User: The target is a hydrogenase maturation protease from Betaproteobacteria.

Target sequence: MSAPFVILACGNPSRGDDALGPQLLARLDAWLRAEGLAESFALIEDFQFQIEHALDLEARRAALFIDAGTGTPAPFTLQPVLPDDTPGHSTHAIPPAAVLAVYRRVVGGEPPPAHVLCVRGERFELGTGLSPAAAAHLEAAWPSLRAFCHALLQSTADGGKA

Starting nanobody, numbered sequentially along the chain: EVQLVESGGGLVQAGGSLRLSCAASGFADNNYLLYWYRQAPGKEREWVAAISSRGRTRYADSVKGRFTISRDNSKNTVYLQMNSLKPEDTAVYYCNVIRWPLGRYLEDYWGQGTQVTVSS

Co-folded model of the target and the binder:
Amino acid sequence: MSAPFVILACGNPSRGDDALGPQLLARLDAWLRAEGLAESFALIEDFQFQIEHALDLEARRAALFIDAGTGTPAPFTLQPVLPDDTPGHSTHAIPPAAVLAVYRRVVGGEPPPAHVLCVRGERFELGTGLSPAAAAHLEAAWPSLRAFCHALLQSTADGGKA
Amino acid sequence: EVQLVESGGGLVQAGGSLRLSCAASGFADNNYLLYWYRQAPGKEREWVAAISSRGRTRYADSVKGRFTISRDNSKNTVYLQMNSLKPEDTAVYYCNVIRWPLGRYLEDYWGQGTQVTVSS
């Protein structure tokens, strides 16, 4: 039986603030285990989002993509994302919206509701740790990530609350 | 451009085996999904098996345990080993590649298909 929720984080831990996603996911993993919630969440880490990640969305009730970038307002954003395969300007990675569009193509039907948590990073140099700003942004995002996971759990367990 | 050529189809008796090949040319991308689909007369095209550029595989329930998808990177070829064939496996089998190449957009390529006929 697969977990109803999937959380995918990307980033290269050896490239400064690109470690934001992996570090946040590692912290989430520890927290989910301590709270007895680990069976509800599939956690996936990769250096970049990949087209094959569309397959990790199958049979899920919701998905969260965790990313880092310089284009996001500090400290972070947490926003819904819809399928979109409109040509982009990025030359590196498939964006989450395109992963959702691939889902429609290869799994069929609508992908699960999805969000992107993007943490503001400042430097991405090989061999550096998190910048002080990024560490502060990670701390700011952490309570929101936990609240998001609680909200997902409550939406499926809501048997009559108003 | 990307070209996909299927081969290996034919007539086989029930319980037999065939190996299909999908030879790909014109791409060296590390970020794709390759699917085998099949379409029987009067039916919708359905997926059968998939393999990612990193070797991750998936199978439709109807073929799980009987079919194996694999890749030979040195030949840029993907195989579908079909064992314990049944008459209901009779269809045209298509190779399909979905990819997101550097810089732009979702690309979707199809081969011409190869006929598999399983006699009872």
């Amino acid at each position: 039986m697969s977990a109803p929720f999937v959380i995918l984080a990307c980033g290269n831990p050896s490239r400064g603030d690109d470690a934001l996603g992996p570090q946040l996911l590692a912290r989430l993993d520890a927290w989910l285990r301590a709270e007895g919630l680990a069976e509800s969440f599939a956690l996936i880490e990769d250096f970049q989002f990949q087209i094959e990640h569309a397959l990790d969305l199958e049979a899920r009730r919701a998905a969260l993509f965790i990313d880092a970038g310089t284009g996001t307002p500090a400290p972070f954003t947490l926003q819904p994302v819809l399928p979109d395969d409109t040509p982009g300007h990025s030359t590196h990675a498939i964006p989450p919206a395109a992963v959702l569009a691939v889902y429609r193509r290869v799994v069929g039907g609508e992908p699960p509701p999805a969000h992107v948590l993007c943490v503001r990073g400042e430097r991405f140099e090989l061999g550096t740790g998190l910048s002080p700003a990024a560490a502060a942004h990670l701390e700011a995002a952490w309570p929101s990530l936990r609240a998001f996971c609680h909200a997902l759990l409550q939406s499926t367990a809501d048997g009559g609350k108003a | 451009e990307v070209q996909l050529v299927e081969s290996g189809g034919g007539l086989v008796q029930a319980g037999g085996s065939l190996r299909l090949s999908c030879a790909a040319s014109g791409f060296a991308d590390n970020n794709y999904l390759l699917y085998w689909y099949r379409q029987a007369p009067g039916k919708e095209r359905e997926w059968v098996a998939a393999i990612s550029s990193r070797g991750r595989t998936r199978y439709a329930d109807s073929v799980k345990g009987r079919f194996t998808i694999s890749r030979d990177n040195s030949k840029n070829t993907v195989y579908l080993q079909m064992n314990s064939l049944k008459p209901e496996d009779t269809a045209v089998y298509y190779c399909n590649v979905i990819r997101w190449p550097l810089g732009r957009y979702l690309e979707d390529y199809w081969g011409q298909g190869t006929q598999v006929t399983v006699s009872s």

All structures and binding outcomes here come from computer prediction, not from laboratory measurement.

What does I98D in the binder's CDR3 do?

Advisor: I98D is predicted to be advantageous. I98 rests against target I51 and R105, whereas D98 forms a salt bridge with R105, probably a better use of a position facing a positive charge. The binder also shifts, bringing its R54 and R56 against target E52, while its N96 loses a hydrogen bond to target R105. This design becomes the template.

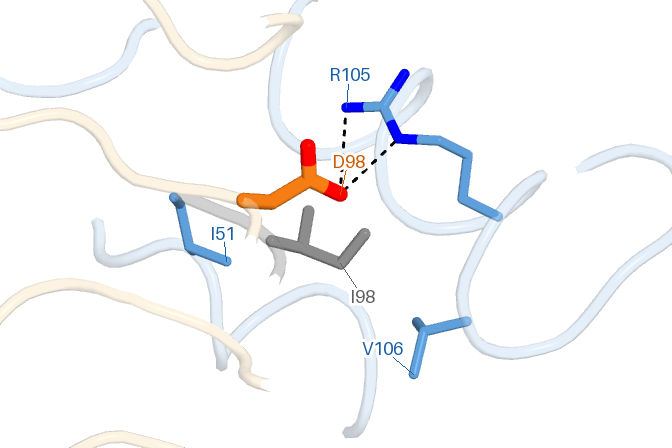
I98D is shown with target I51, R105 and V106, with the old side chain gray, the new one orange and target residues blue. Dashes in these pictures mark polar contacts in a single prediction; some don't hold up in repeat predictions, and the text doesn't count them.

User: What about Y105G, further along CDR3?

Advisor: That change is computed to be unfavorable, so the template stays. Binder Y105 has no consistent contact with the target, and G105 only grazes target P87. The contacts don't explain the loss, though glycine may make the loop too flexible.

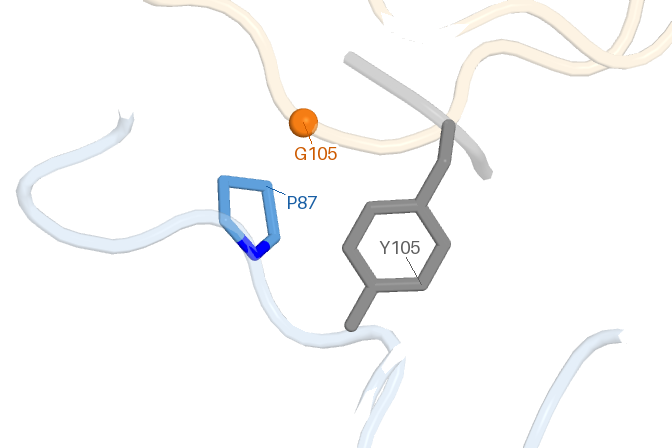
Y105G is shown near target P87, with the old binder laid onto the new pose.

User: How do L33F, R58K and W100Y fare together, one in each CDR?

Advisor: The variant is expected to be a stronger binder, and it becomes the template. In CDR1, L33 touches target I51 and V106; the larger F33 also reaches E52, L55 and V102, covering more of a mostly nonpolar helical surface. In CDR2, K58 keeps the salt bridge to target E58 and the contact with L55, but gives up arginine's links to V106 and V107. In CDR3, Y100 still lies against target I94, P95 and A98, without tryptophan's A93 contact or hydrogen bond to the H92 backbone. Fuller packing at 33 is a plausible cause, but the three changes share the credit.

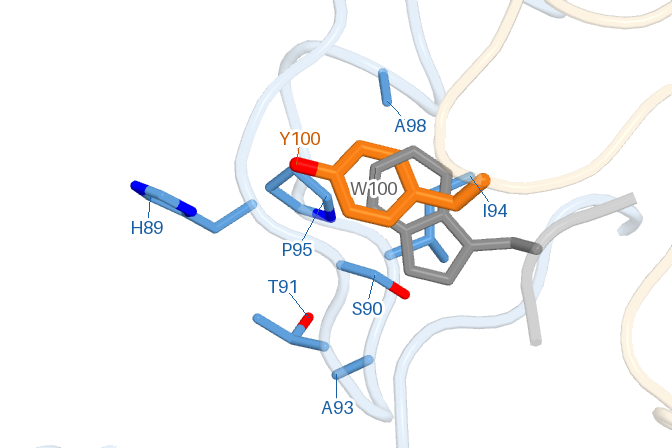
W100Y is shown with target H89, T91, A93, I94, P95 and A98.

User: What happens with N31T in CDR1?

Advisor: It is predicted to destabilize the complex severely, and is dropped. Binder N31 sits against target Q50 and donates a hydrogen bond to the backbone of I51. T31 touches target I51 and I94 but lacks that bond, which suggests that nonpolar contact is no substitute for a well-placed amide.

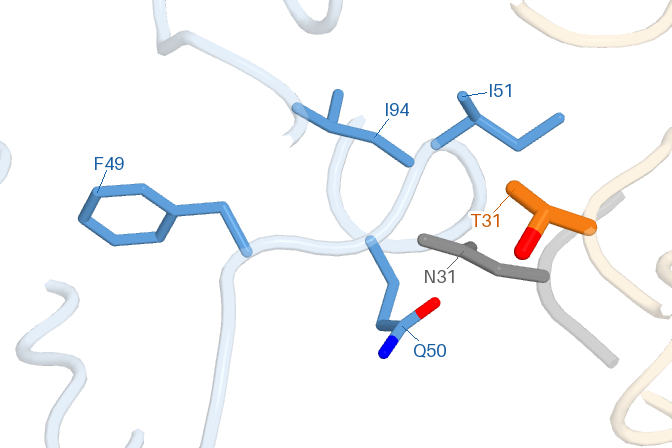
N31T is shown with target F49, Q50, I51 and I94.

User: And L102S in CDR3?

Advisor: L102S is predicted to be tolerated, with no clear gain or loss. Binder L102 lies against target D85, A98 and V102, while S102 instead forms a hydrogen bond with target R105. The new polar link may offset the lost packing. The template keeps L102.

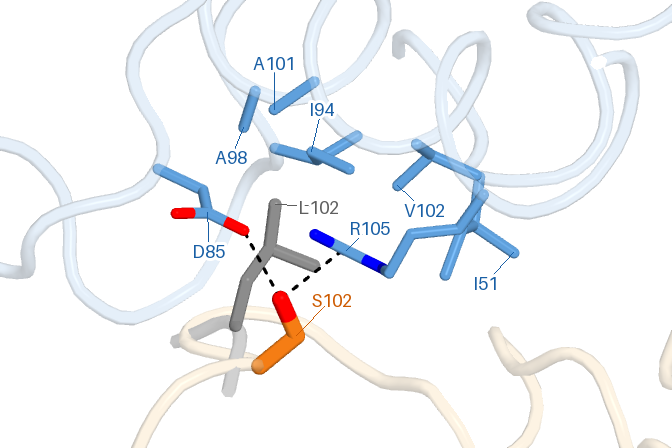
L102S is shown with target D85, A98, V102 and R105.

User: What does N31G do?

Advisor: This variant is expected to be a much weaker binder, so N31 stays. With no side chain, G31 only brushes target Q50 and I51. Threonine and glycine both forfeit the hydrogen bond to the target I51 backbone, making that the likely common cause. Both also cost binder W47 its contact with target V106.

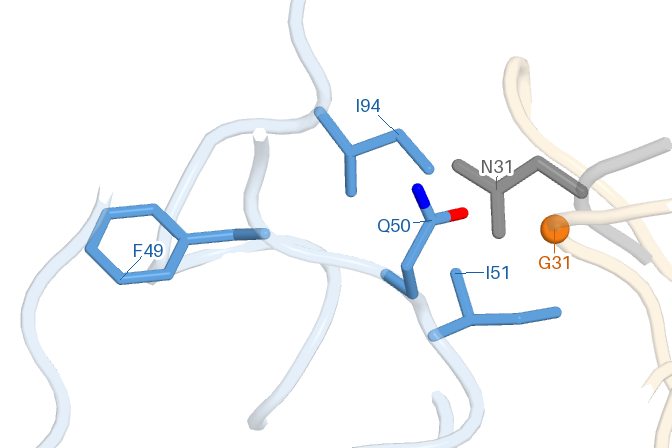
N31G is shown with target F49, Q50, I51 and I94.

User: How does R54P in CDR2 turn out?

Advisor: It is computed to be highly unfavorable and is set aside. Binder R54 forms salt bridges with target D46 and E52 and leans on Q50. With proline, the prediction finds no reliable binding arrangement. Proline removes the charge and restricts the backbone, and either could matter.

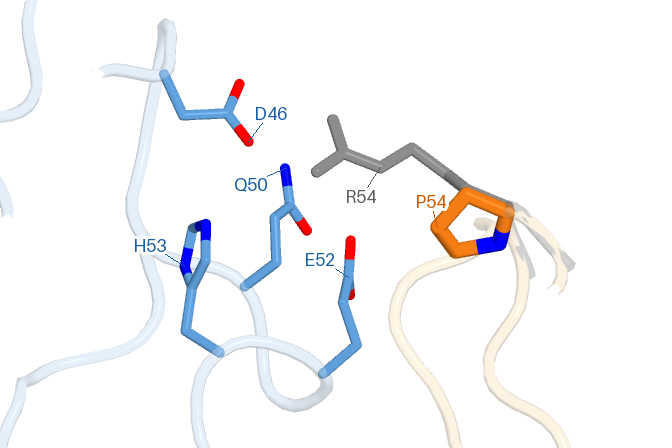
R54P is shown with target D46, Q50, E52 and H53.

User: And R54I at the same position?

Advisor: R54I is also far inferior by the score, and the template is unchanged. Again no dependable complex emerges. Isoleucine lacks proline's backbone restriction but cannot pair with target D46 or E52 either, so the shared problem is probably the loss of a long, positive side chain.

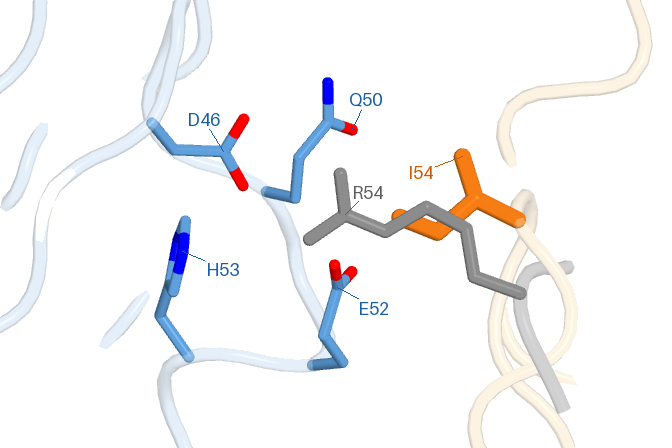
R54I is shown with target D46, Q50, E52 and H53.

User: What comes of Y35F in CDR1?

Advisor: The change is predicted to be damaging, and Y35 is retained. Binder Y35 contacts target V106, and F35 keeps that contact while adding R105. Elsewhere, binder W47 loses target V106 and binder D98 loses target I51. The hydroxyl makes no modelled hydrogen bond to the target, so its role is unclear; it may help position neighboring side chains.

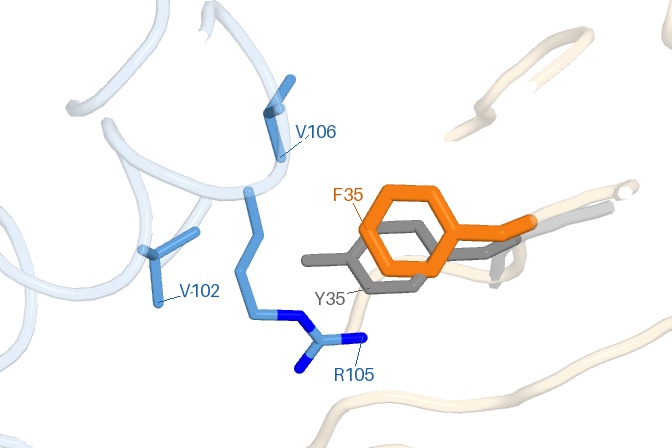
Y35F is shown with target V102, R105 and V106.

User: What about S52D in CDR2 with Y100M and L106E in CDR3?

Advisor: Together they are predicted to destabilize the complex greatly, and none is kept. In the template, S52 hydrogen-bonds to target E52, Y100 covers target I94, P95 and A98, and L106 touches target R105. The variant has no convincing placement on the target. An aspartate beside target E52 could be repelled, but the loss cannot be assigned to one change.

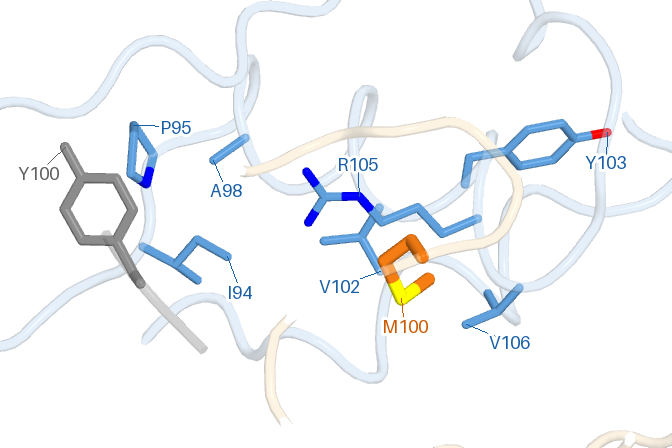
Y100M is shown with target I94, P95 and A98, with the variant laid onto the template's pose.

User: How does R54W combine with L102Y and L106Y?

Advisor: That combination is expected to be a far weaker binder and is discarded. Its position on the target is too uncertain to describe. Tryptophan cannot supply R54's salt bridges to target D46 and E52, and the single changes at 54 suggest this could be enough. Whether tyrosines fit where the leucines meet target A98, V102 and R105 remains open.

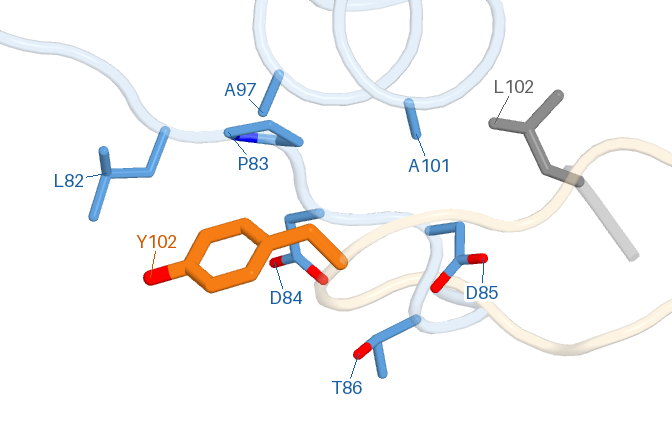
L102Y is shown with target D84, D85, T86 and A101, with the variant laid onto the template's pose.

User: What is the effect of R56N in CDR2 with D98E and G103Q in CDR3?

Advisor: The set is computed to be strongly unfavorable, leaving the template as it is. No trustworthy pose is found. Binder R56 forms salt bridges with target E52 and D56, which neutral asparagine cannot do. E98 retains the charge that pairs with target R105 but is longer, and Q103 adds bulk where glycine just skims that arginine. Any of these could contribute.

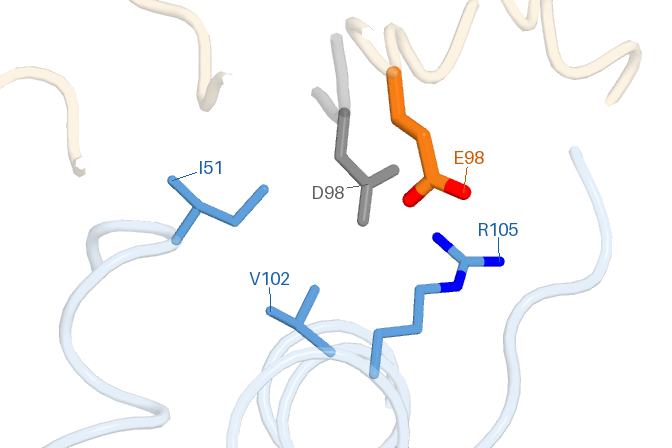
D98E is shown with target I51, V102 and R105, with the variant laid onto the template's pose.

User: What does F33Y do in CDR1?

Advisor: It is predicted to be very damaging, so F33 remains. The phenylalanine nestles among target I51, E52, L55, V102 and V106, and with tyrosine the model cannot place the binder reliably. The only addition is a hydroxyl, so this largely nonpolar site probably lacks the room or a suitable hydrogen-bonding partner for it.

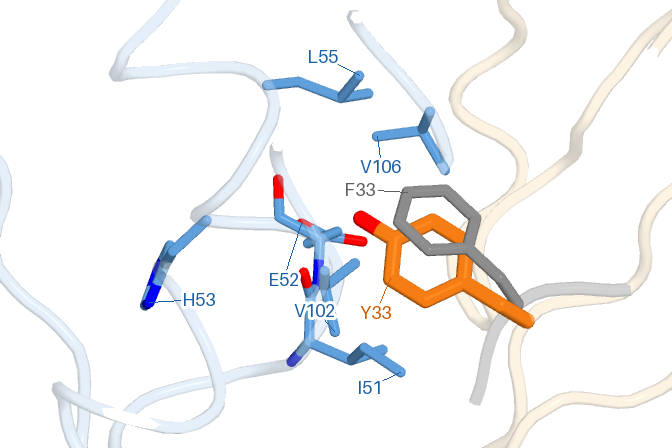
F33Y is shown with target I51, E52, L55, V102 and V106, with the variant laid onto the template's pose.

User: And P101T in CDR3?

Advisor: By the score, P101T is greatly inferior, and it is not carried forward. Binder P101 rests on target P87, whereas T101 scarcely reaches target T91. The binder shifts, and its L102 loses target D85, A98 and V102. Since L102S gives up that packing at no clear cost, proline's own contact or its shaping of the loop is the likelier explanation.

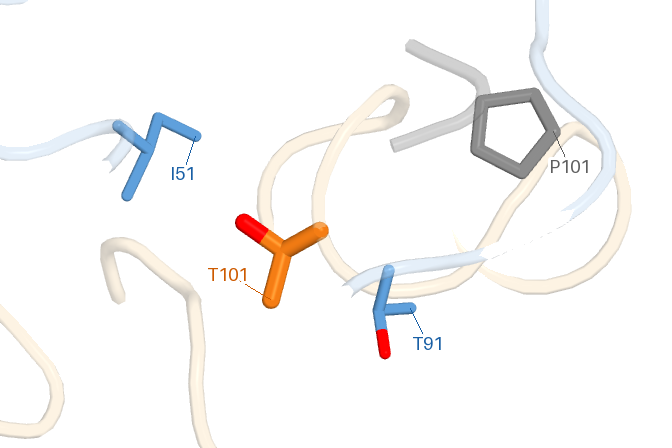
P101T is shown with target I51 and T91, with the old binder laid onto the new pose.

User: What happens with F33L, D98I and Y100W, which restore three starting residues?

Advisor: This design is expected to be a much weaker binder, and the template holds. L33 no longer reaches target L55 or V102, and I98 touches target I51 without the salt bridge to R105. W100 adds contact with target D85 and a hydrogen bond to the A93 backbone, apparently too little to compensate, and the pose shifts. Only R58K separates this variant from the start, so that change alone is unlikely to account for the template's advantage.

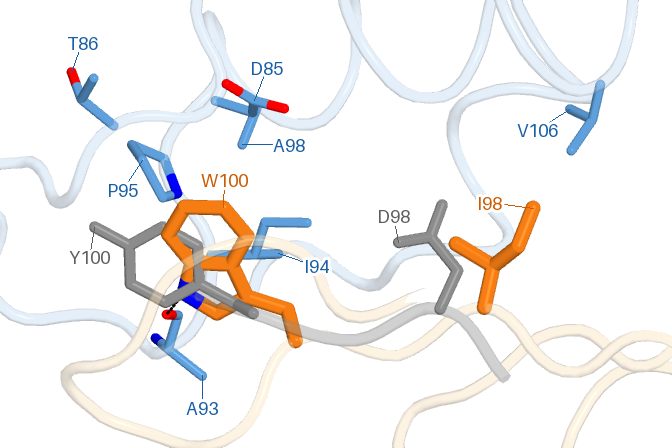
Y100W and D98I are shown with target D85, A93, I94, P95, A98 and V106.

User: How about S52N in CDR2?

Advisor: S52N is computed to be very unfavorable, so serine stays. Binder S52 sits close against target E52 and hydrogen-bonds to it, while the variant yields no credible complex. Asparagine can also donate hydrogen bonds, so size or geometry is the likely obstacle. That would fit the earlier combination containing the similarly sized aspartate.

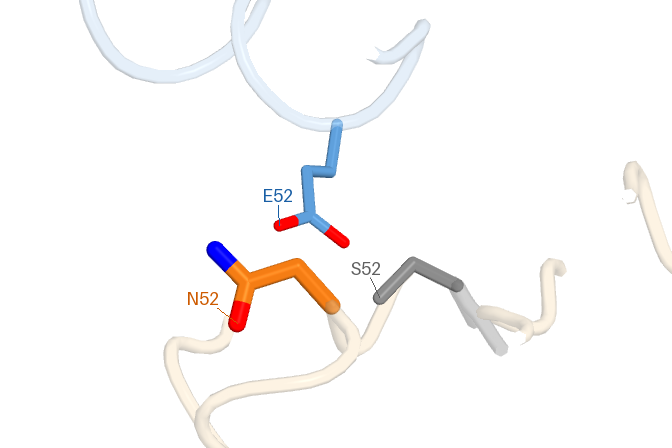
S52N is shown with target E52.

User: What do D98S, Y100E and P101A do together in CDR3?

Advisor: They are predicted to destabilize the complex markedly and are not adopted. S98 makes a hydrogen bond to target R105 in place of the salt bridge. E100 touches only target I94, losing P95 and A98, and A101 has no lasting contact where proline meets target P87. The binder shifts, and its R56 loses the salt bridge to target E52. Charge pairing, ring packing and loop rigidity all change at once, so their shares are unknown.

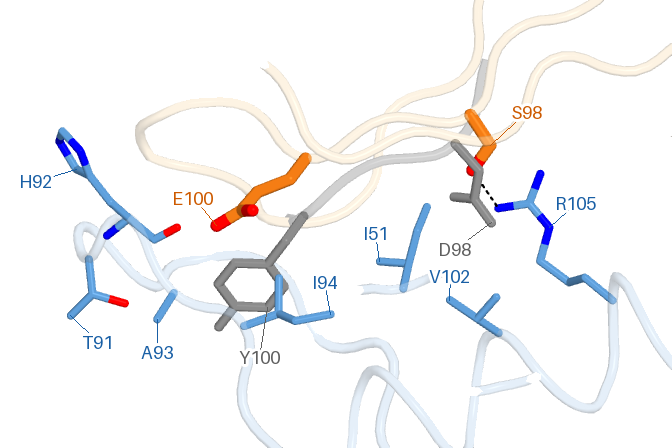
Y100E and D98S are shown with target I51, A93, I94, V102 and R105.

User: Which design is best overall?

Advisor: It is the template from round three, carrying L33F, R58K, I98D and W100Y. It is expected to be a much stronger binder than the starting nanobody, and its interface is modelled with confidence.

Its sequence: EVQLVESGGGLVQAGGSLRLSCAASGFADNNYFLYWYRQAPGKEREWVAAISSRGRTKYADSVKGRFTISRDNSKNTVYLQMNSLKPEDTAVYYCNVDRYPLGRYLEDYWGQGTQVTVSS

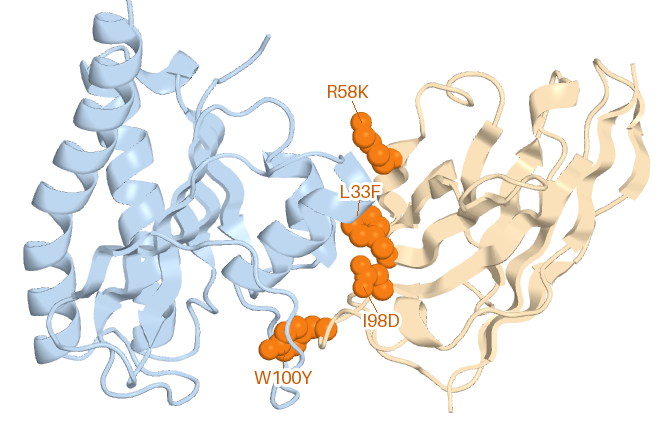
The whole final complex is shown with the target pale blue, the binder pale orange and the side chains that differ from the start as orange spheres.

User: What does this target want from a binder?

Advisor: The predictions favor a nonpolar center bordered by matched charges. Binder position 33 suits phenylalanine, lying among target I51, L55, V102 and V106, with Y35 and framework W47 also on V106. Position 31 suits asparagine, which bonds to the target I51 backbone.

In CDR2, the predictions favor positive side chains facing the target's acids: R54 for D46 and E52, R56 for E52 and D56, and K58 for E58. The evidence is firmest at 54, since 56 and 58 change only in combinations. Position 52 suits a small serine bonded to target E52.

In CDR3, they favor aspartate at 98 opposite target R105, and proline at 101 against target P87. An aromatic ring at 100 covers target I94, P95 and A98, though no single change tests it. Position 102 accepts either leucine or serine.

The changes to avoid, by these predictions, are removing the charge at 54, the amide at 31 or the proline at 101, enlarging 52, and placing glycine at 105. Even one hydroxyl matters: adding it to F33 or removing it from Y35 is predicted to weaken binding.